# Swapping residues in a minibinder for a tetratricopeptide repeat protein

The target is a tetratricopeptide repeat protein from Pseudomonadota.

Target sequence: MDLLDFEAQGLYFEQQEVAGVKELLAQASESYADGAAELPLLQAYFKAPESLNVLVALNRFYYYQHRLDEALEATMKALAVIRPMLDFPDDWRLLSLTHIETTPSGLLTQVRLYLFTLKAIGFLYMRLNQLELSQEIFEKLVALDEKNRIGAQALLDLVLHCQAEIEQDVAKRGMA

Starting binder: GLSADEVILLYMIKYKYETLKKYPELKKTSPVYVKADVEFIKDQYELSGTKSEKVKKAIQELLDLYEENTN

Modelled complex:
Amino acid sequence: MDLLDFEAQGLYFEQQEVAGVKELLAQASESYADGAAELPLLQAYFKAPESLNVLVALNRFYYYQHRLDEALEATMKALAVIRPMLDFPDDWRLLSLTHIETTPSGLLTQVRLYLFTLKAIGFLYMRLNQLELSQEIFEKLVALDEKNRIGAQALLDLVLHCQAEIEQDVAKRGMA
Amino acid sequence: GLSADEVILLYMIKYKYETLKKYPELKKTSPVYVKADVEFIKDQYELSGTKSEKVKKAIQELLDLYEENTN
Repeated sequence: MDLLDFEAQGLYFEQQEVAGVKELLAQASESYADGAAELPLLQAYFKAPESLNVLVALNRFYYYQHRLDEALEATMKALAVIRPMLDFPDDWRLLSLTHIETTPSGLLTQVRLYLFTLKAIGFLYMRLNQLELSQEIFEKLVALDEKNRIGAQALLDLVLHCQAEIEQDVAKRGMA
Repeated sequence: GLSADEVILLYMIKYKYETLKKYPELKKTSPVYVKADVEFIKDQYELSGTKSEKVKKAIQELLDLYEENTN
């Protein structure tokens, strides 16, 4: 059974929000382009530090601002929020096909969200030049997603290309 | 109207589009990161679940620009 083959095309995070959070997110969207969005986003985070909508908005804002280490922190928090919704191990390295295959069908949206969040972490590690961690994450995702529904194979190929270029550069310097 | 999430997504897409349009050499000097960035933005679009034709047009324009190469 392909637990990742479902009709969810995308996801709005349809959660009840703490009072005022939706208004703060709207304020952030009005000032996003000039970078003034950080204050309302952090106010939203302070009110609701486990809101997936807030954490995703922080990830996107920090990515837009080229503040990739802060984007990574927000995304890791999002992963930590999603994990307890599932019977998944604390360490993603221990995640297996058995964990996914035993997930009740009512939680498959949360599984998809978890895997895409982990993919985003792998991407951010890649951009932060932590290629070994990035490779490890993408290899895990490819192993868990036989039909490439999450799409991690494309990013794995890019990381492996980067590693091969580094190995070639080291060999060239060693020959000099 | 666009929701706040859709507005933020649209800015991300258009910012990357304008960057690649202004600096087409980035595809040659940083090809791995340009491709990875485009993949990340596609994921954000897919996760949004948006039905907005404005956002759909913007992502398609970014993808078309990225693939616009003479090889």

All structures and binding effects described here are computed predictions, not measurements.

## Tyr11Arg and Ile59Leu

Q: What do the binder swaps Tyr11Arg and Ile59Leu do to the strength of the complex?

A: They are predicted to strengthen it, and both enter the running best. In helix 1, Tyr11 lay against the target's Tyr32 and Ala33. Arginine keeps Tyr32 and hydrogen-bonds to the target's Ser29 backbone, while binder Glu39 loses its salt bridge to target Lys119. Position 59, in helix 4, makes no lasting contact. Neither swap can be credited alone.

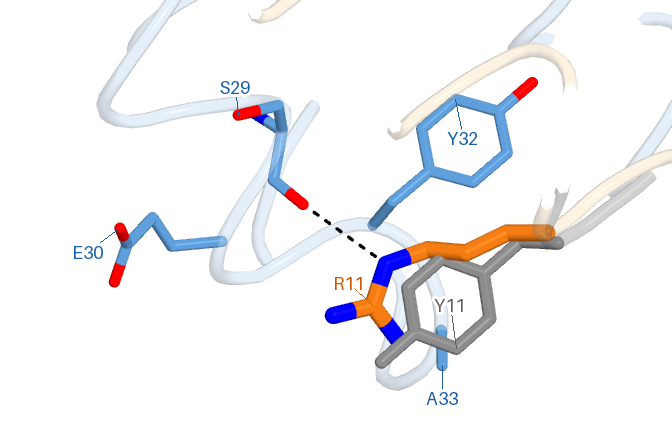
Tyr11Arg (old side chain gray, new orange) is shown with target Ser29, Tyr32 and Ala33 in blue. Here and below, any dashes link polar atoms that lie close in one sampled model; the description keeps to bonds found in a majority of the models.

## Gly1Asn and Arg11Tyr

Q: Are Gly1Asn and Arg11Tyr likely to hurt the interaction?

A: No, they are predicted to help, and both carry forward. Tyrosine gives up the backbone hydrogen bond but again covers the target's Tyr32 and Ala33, and binder Ile8 gains target Tyr64. Position 1 stays off the interface. Both arginine and tyrosine have now featured in gains, so the contacts leave the cause unclear.

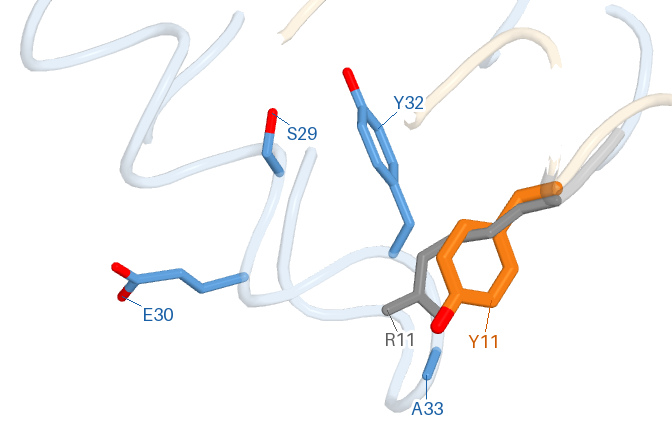
Arg11Tyr is shown with target Ser29, Tyr32 and Ala33.

## Thr19Lys and Glu68Lys

Q: How does predicted affinity change with Thr19Lys and Glu68Lys?

A: It falls sharply, so the running best stands. Neither original residue had a lasting target contact, and Lys19, in helix 1, only grazes the target's His66. Binder Ile8 loses target Tyr64. Added positive charge may be unwelcome near the target's arginines, but the contacts explain little.

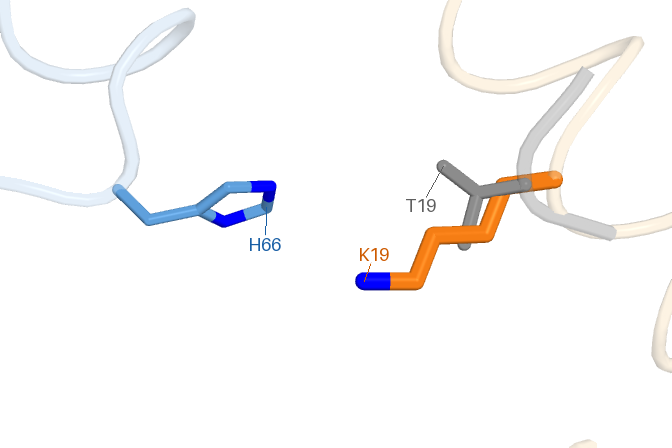
Thr19Lys is shown with target His66.

## Ala36Asp and Gln44Glu

Q: Do Ala36Asp and Gln44Glu reduce the binder's affinity?

A: Yes, predicted affinity decreases, and both are dropped. In helix 3, Ala36 sat against the target's Phe123 and Met126, and Gln44 hydrogen-bonded to its Arg60. The binder now docks differently, with Asp36 against target Tyr64 and Glu44 engaging target His66 and Arg127. A charge probably suits alanine's former nonpolar site poorly.

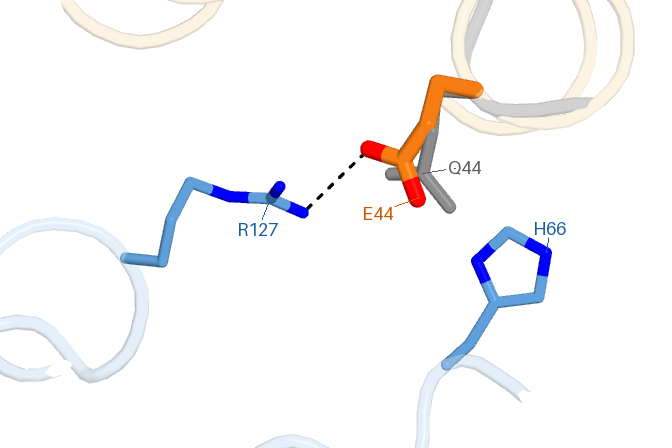
Gln44Glu is shown with target His66 and Arg127, the old binder laid onto the new pose.

## Val32Glu, Lys35Leu and Phe40Tyr

Q: What is the expected effect of Val32Glu, Lys35Leu and Phe40Tyr?

A: They are expected to diminish binding greatly, and none is kept. In helix 3, positions 32 and 35 still touch the target's Leu158, but Glu32 loses valine's contact with its Cys162. Tyr40 keeps the target's Tyr63 and Phe123, trading Ala120 for a hydrogen bond to Asn59. Polar groups may be costly on these nonpolar patches.

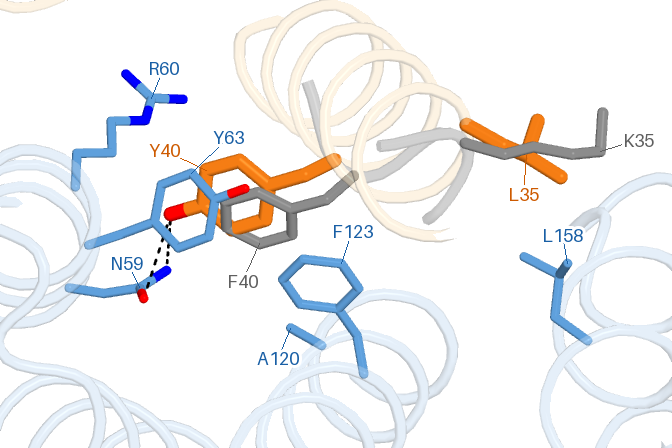
Phe40Tyr and Lys35Leu are shown with target Asn59, Tyr63, Ala120, Phe123 and Leu158.

## Val7Ala, Glu18Asp and Thr19Lys

Q: What do Val7Ala, Glu18Asp and Thr19Lys do to the complex?

A: They weaken it greatly in the prediction, leaving the running best unchanged. In helix 1, Val7 rested on the target's Ser29 and Tyr32, whereas alanine only brushes Ser29. Positions 18 and 19 hold no steady contact. Thr19Lys appears in another steep fall, making it a suspect, though it is never tested alone.

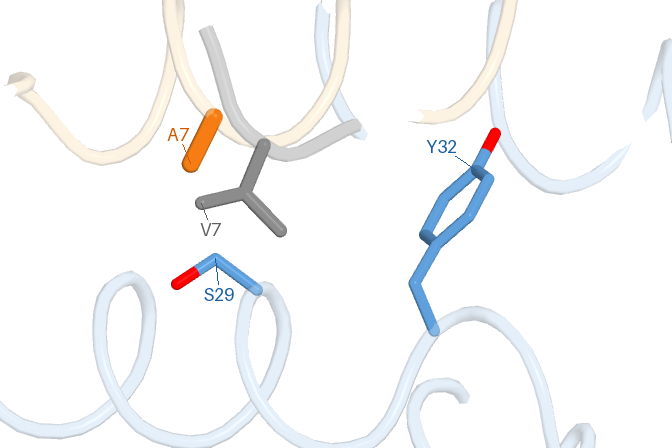
Val7Ala is shown with target Ser29 and Tyr32.

## Val7Ala, Lys27Phe and Leu65Phe

Q: Could you tell me whether Val7Ala, Lys27Phe and Leu65Phe are likely to hurt the interaction?

A: No, they are predicted to help, and all join the running best. Ala7 loses the target's Tyr32 but sits against its Ser29. Binder Tyr11 gains target Tyr64, and binder Glu46 gains target Phe116. The phenylalanines, in helices 2 and 4, stay off the interface, so any benefit from them is presumably indirect. Val7Ala alone seems unlikely to explain the previous fall.

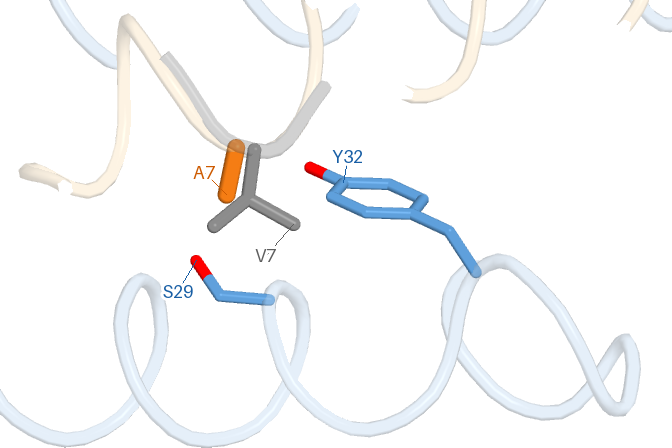
Val7Ala is shown with target Ser29 and Tyr32.

## Tyr15Gly and Tyr33His

Q: Describe the change in predicted affinity from Tyr15Gly and Tyr33His.

A: It falls, and neither swap stays. Tyr15, in helix 1, lay against the target's Tyr64, which glycine hardly reaches. His33, in helix 3, keeps tyrosine's contact with target Arg127. Glycine removes an aromatic ring and tends to loosen helices, making it the likelier cause.

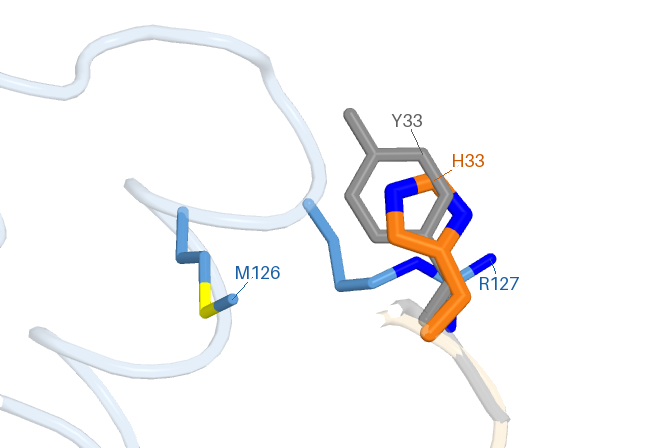
Tyr33His is shown with target Met126 and Arg127.

## Leu9Glu, Tyr11Ile and Glu39Val

Q: Do Leu9Glu, Tyr11Ile and Glu39Val reduce affinity?

A: Yes, predicted affinity drops steeply, and all are discarded. In helix 1, Glu9 forms a salt bridge with the target's Arg60, which leucine only grazed. Ile11 keeps the target's Tyr32 but loses its Ala33 and Tyr64. Val39, like glutamate, touches target Leu155. The salt bridge may not make up for the shorter reach at position 11.

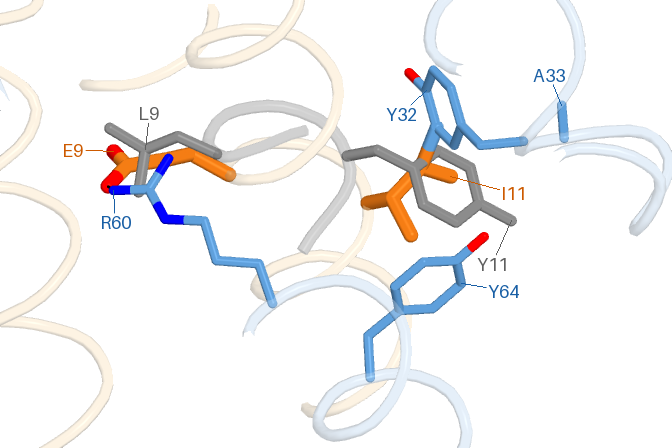
Tyr11Ile and Leu9Glu are shown with target Tyr32, Ala33, Arg60 and Tyr64.

## Lys16Leu, Phe40Tyr and Ser48Ile

Q: Briefly, please: what effect is expected from Lys16Leu, Phe40Tyr and Ser48Ile?

A: Binding is expected to diminish greatly, so the running best holds. Leu16 loses lysine's faint touch on the target's Tyr63, and Ile48, in helix 3, presses against target Arg60, which serine only skimmed. Tyr40 again trades the target's Ala120 for a hydrogen bond to its Asn59. Both Tyr40 variants fare badly, suggesting that the hydroxyl fits poorly.

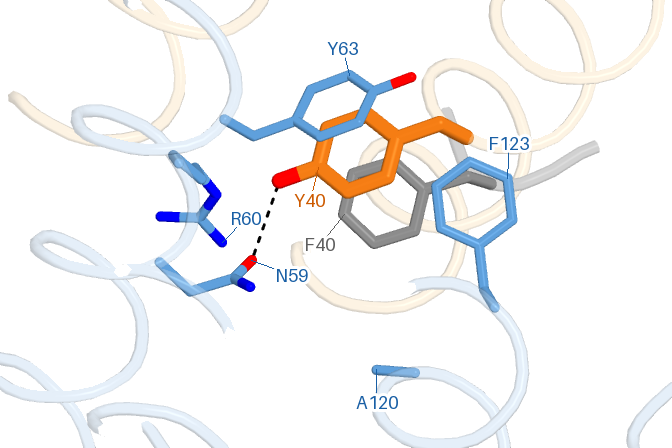
Phe40Tyr is shown with target Asn59, Tyr63, Ala120 and Phe123.

## Gln44Glu and Glu46Leu

Q: What do Gln44Glu and Glu46Leu do to the strength of the complex?

A: They are predicted to weaken it, and are set aside. The binder again docks differently, with Glu44 leaving the target's Arg60 for its His66 and Arg127. Glu46, in helix 3, paired with target Arg112 and touched Phe116, but leucine holds neither. Both Glu44 variants change pose, so glutamine's neutral amide, which can donate as well as accept hydrogen bonds, may help position the binder.

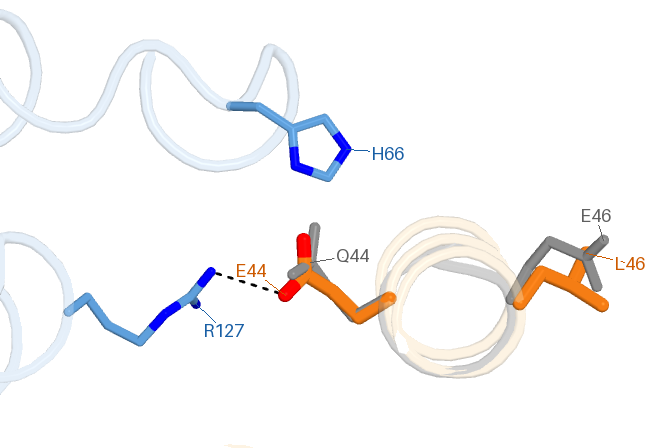
Gln44Glu and Glu46Leu are shown with target His66 and Arg127, the old binder laid onto the new pose.

## Ala4Glu, Tyr15Leu and Ala36Leu

Q: Are Ala4Glu, Tyr15Leu and Ala36Leu likely to hurt the interaction?

A: Yes, the predicted harm is large, and none carries forward. Ala4, in helix 1, touched the target's Leu25, Tyr15 its Tyr64, and Ala36 its Phe123 and Met126. The variant cannot be placed reliably on the target, so there are no new contacts to interpret.

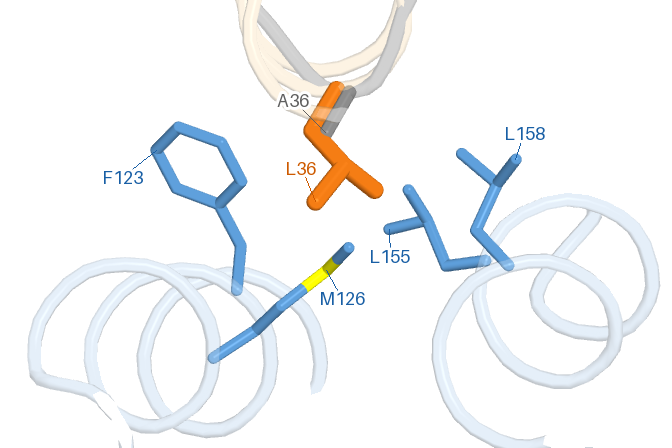
Ala36Leu is shown with target Phe123, Met126, Leu155 and Leu158, the variant laid onto the earlier pose.

## Ala4Gly, Asp43Asn and Glu46Ala

Q: How does predicted affinity respond to Ala4Gly, Asp43Asn and Glu46Ala?

A: It falls sharply, and the running best remains. The pose shifts, and Gly4 only skims the target's Leu25 and nearby residues. In helix 3, Asn43 and Ala46 make hydrogen bonds involving backbone atoms, but the salt bridges to the target's Lys119 and Arg112 disappear. Neutral side chains probably complement this positive patch less well.

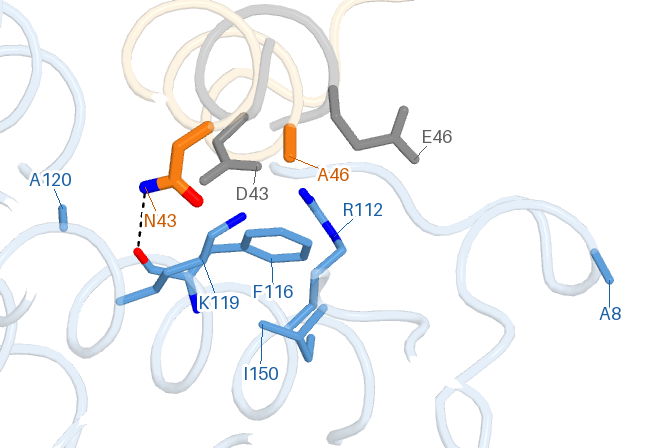
Asp43Asn and Glu46Ala are shown with target Arg112, Phe116 and Lys119.

## Ala4Ser and Ala36Leu

Q: Do Ala4Ser and Ala36Leu reduce the binder's affinity?

A: Yes, predicted affinity decreases greatly, and both are dropped. Ser4 still touches the target's Leu25. Leu36 keeps the target's Phe123 and Met126 and adds its Arg127 and Leu158, while binder Ile8 loses target Phe61 and Tyr64. Leucine may crowd a site suited to alanine, though serine could share the blame.

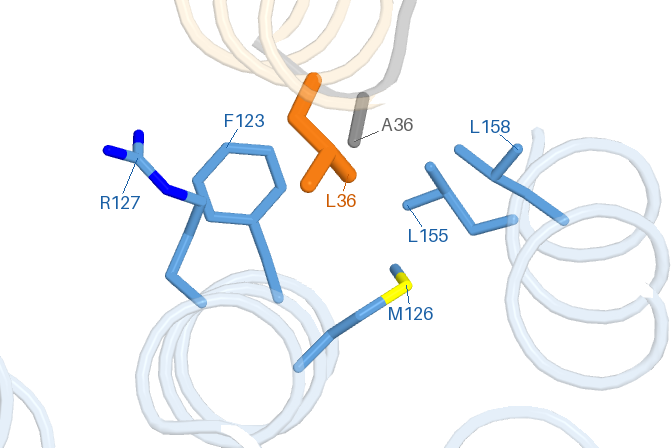
Ala36Leu is shown with target Phe123, Met126, Arg127 and Leu158.

## Glu39Lys, Glu46Ser and Gly49Pro

Q: What is the expected effect of Glu39Lys, Glu46Ser and Gly49Pro?

A: They are expected to diminish binding greatly, and none is kept. The pose shifts. Lys39 loses the target's Leu155, Ser46 its Arg112 and Phe116, and Pro49, in the loop after helix 3, a faint touch on its Leu11. Lost negative charge or a stiffer loop could be responsible.

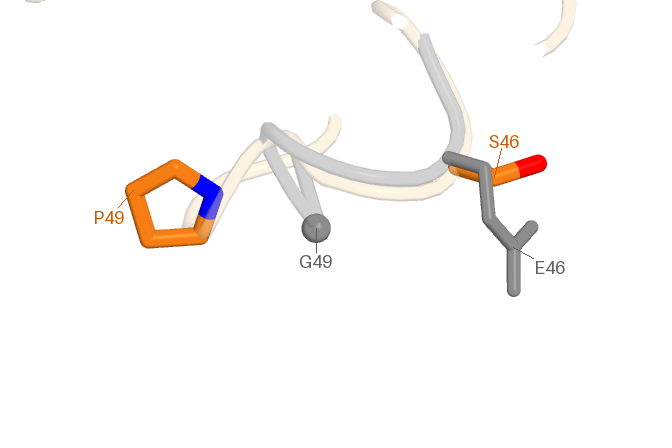
Glu46Ser and Gly49Pro are shown with the old binder laid onto the new pose.

## What this target wants

The best design overall comes from the seventh trial. It carries Gly1Asn, Val7Ala, Lys27Phe, Ile59Leu and Leu65Phe, and is predicted to bind far better than the start, with a confidently modelled interface. Only position 7 among these touches the target, so direct contacts explain little of the gain.

Final binder: NLSADEAILLYMIKYKYETLKKYPELFKTSPVYVKADVEFIKDQYELSGTKSEKVKKALQELLDFYEENTN

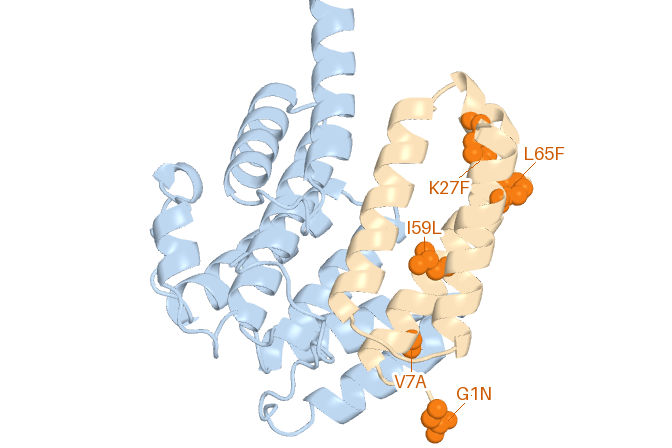
The final complex is shown with the target pale blue, the binder pale orange and the changed side chains as orange spheres.

Binder helices 1 and 3 carry the interface, though no trial isolates one swap. In helix 1, the predictions favor small Ala4 and Ala7 against the target's Leu25 and Ser29, and bulky Ile8, Tyr11, Met12 and Tyr15 against its aromatic surface around Tyr32, Tyr63 and Tyr64. Arginine also appears tolerated at binder position 11.

In helix 3, they favor nonpolar Val32, Ala36, Phe40 and Leu47 against the target's Leu158, Phe123 and Phe116, with neutral Gln44 hydrogen-bonding to its Arg60. Binder acids Asp5, Asp37, Asp43 and Glu46 pair with the target's Arg60, Arg127, Lys119 and Arg112, respectively.

The predictions argue against bulk or charge at binder position 36, tyrosine at 40, glutamate at 44, lysine at 19, replacing Ala4 or Tyr15, and removing the acids at 43 and 46.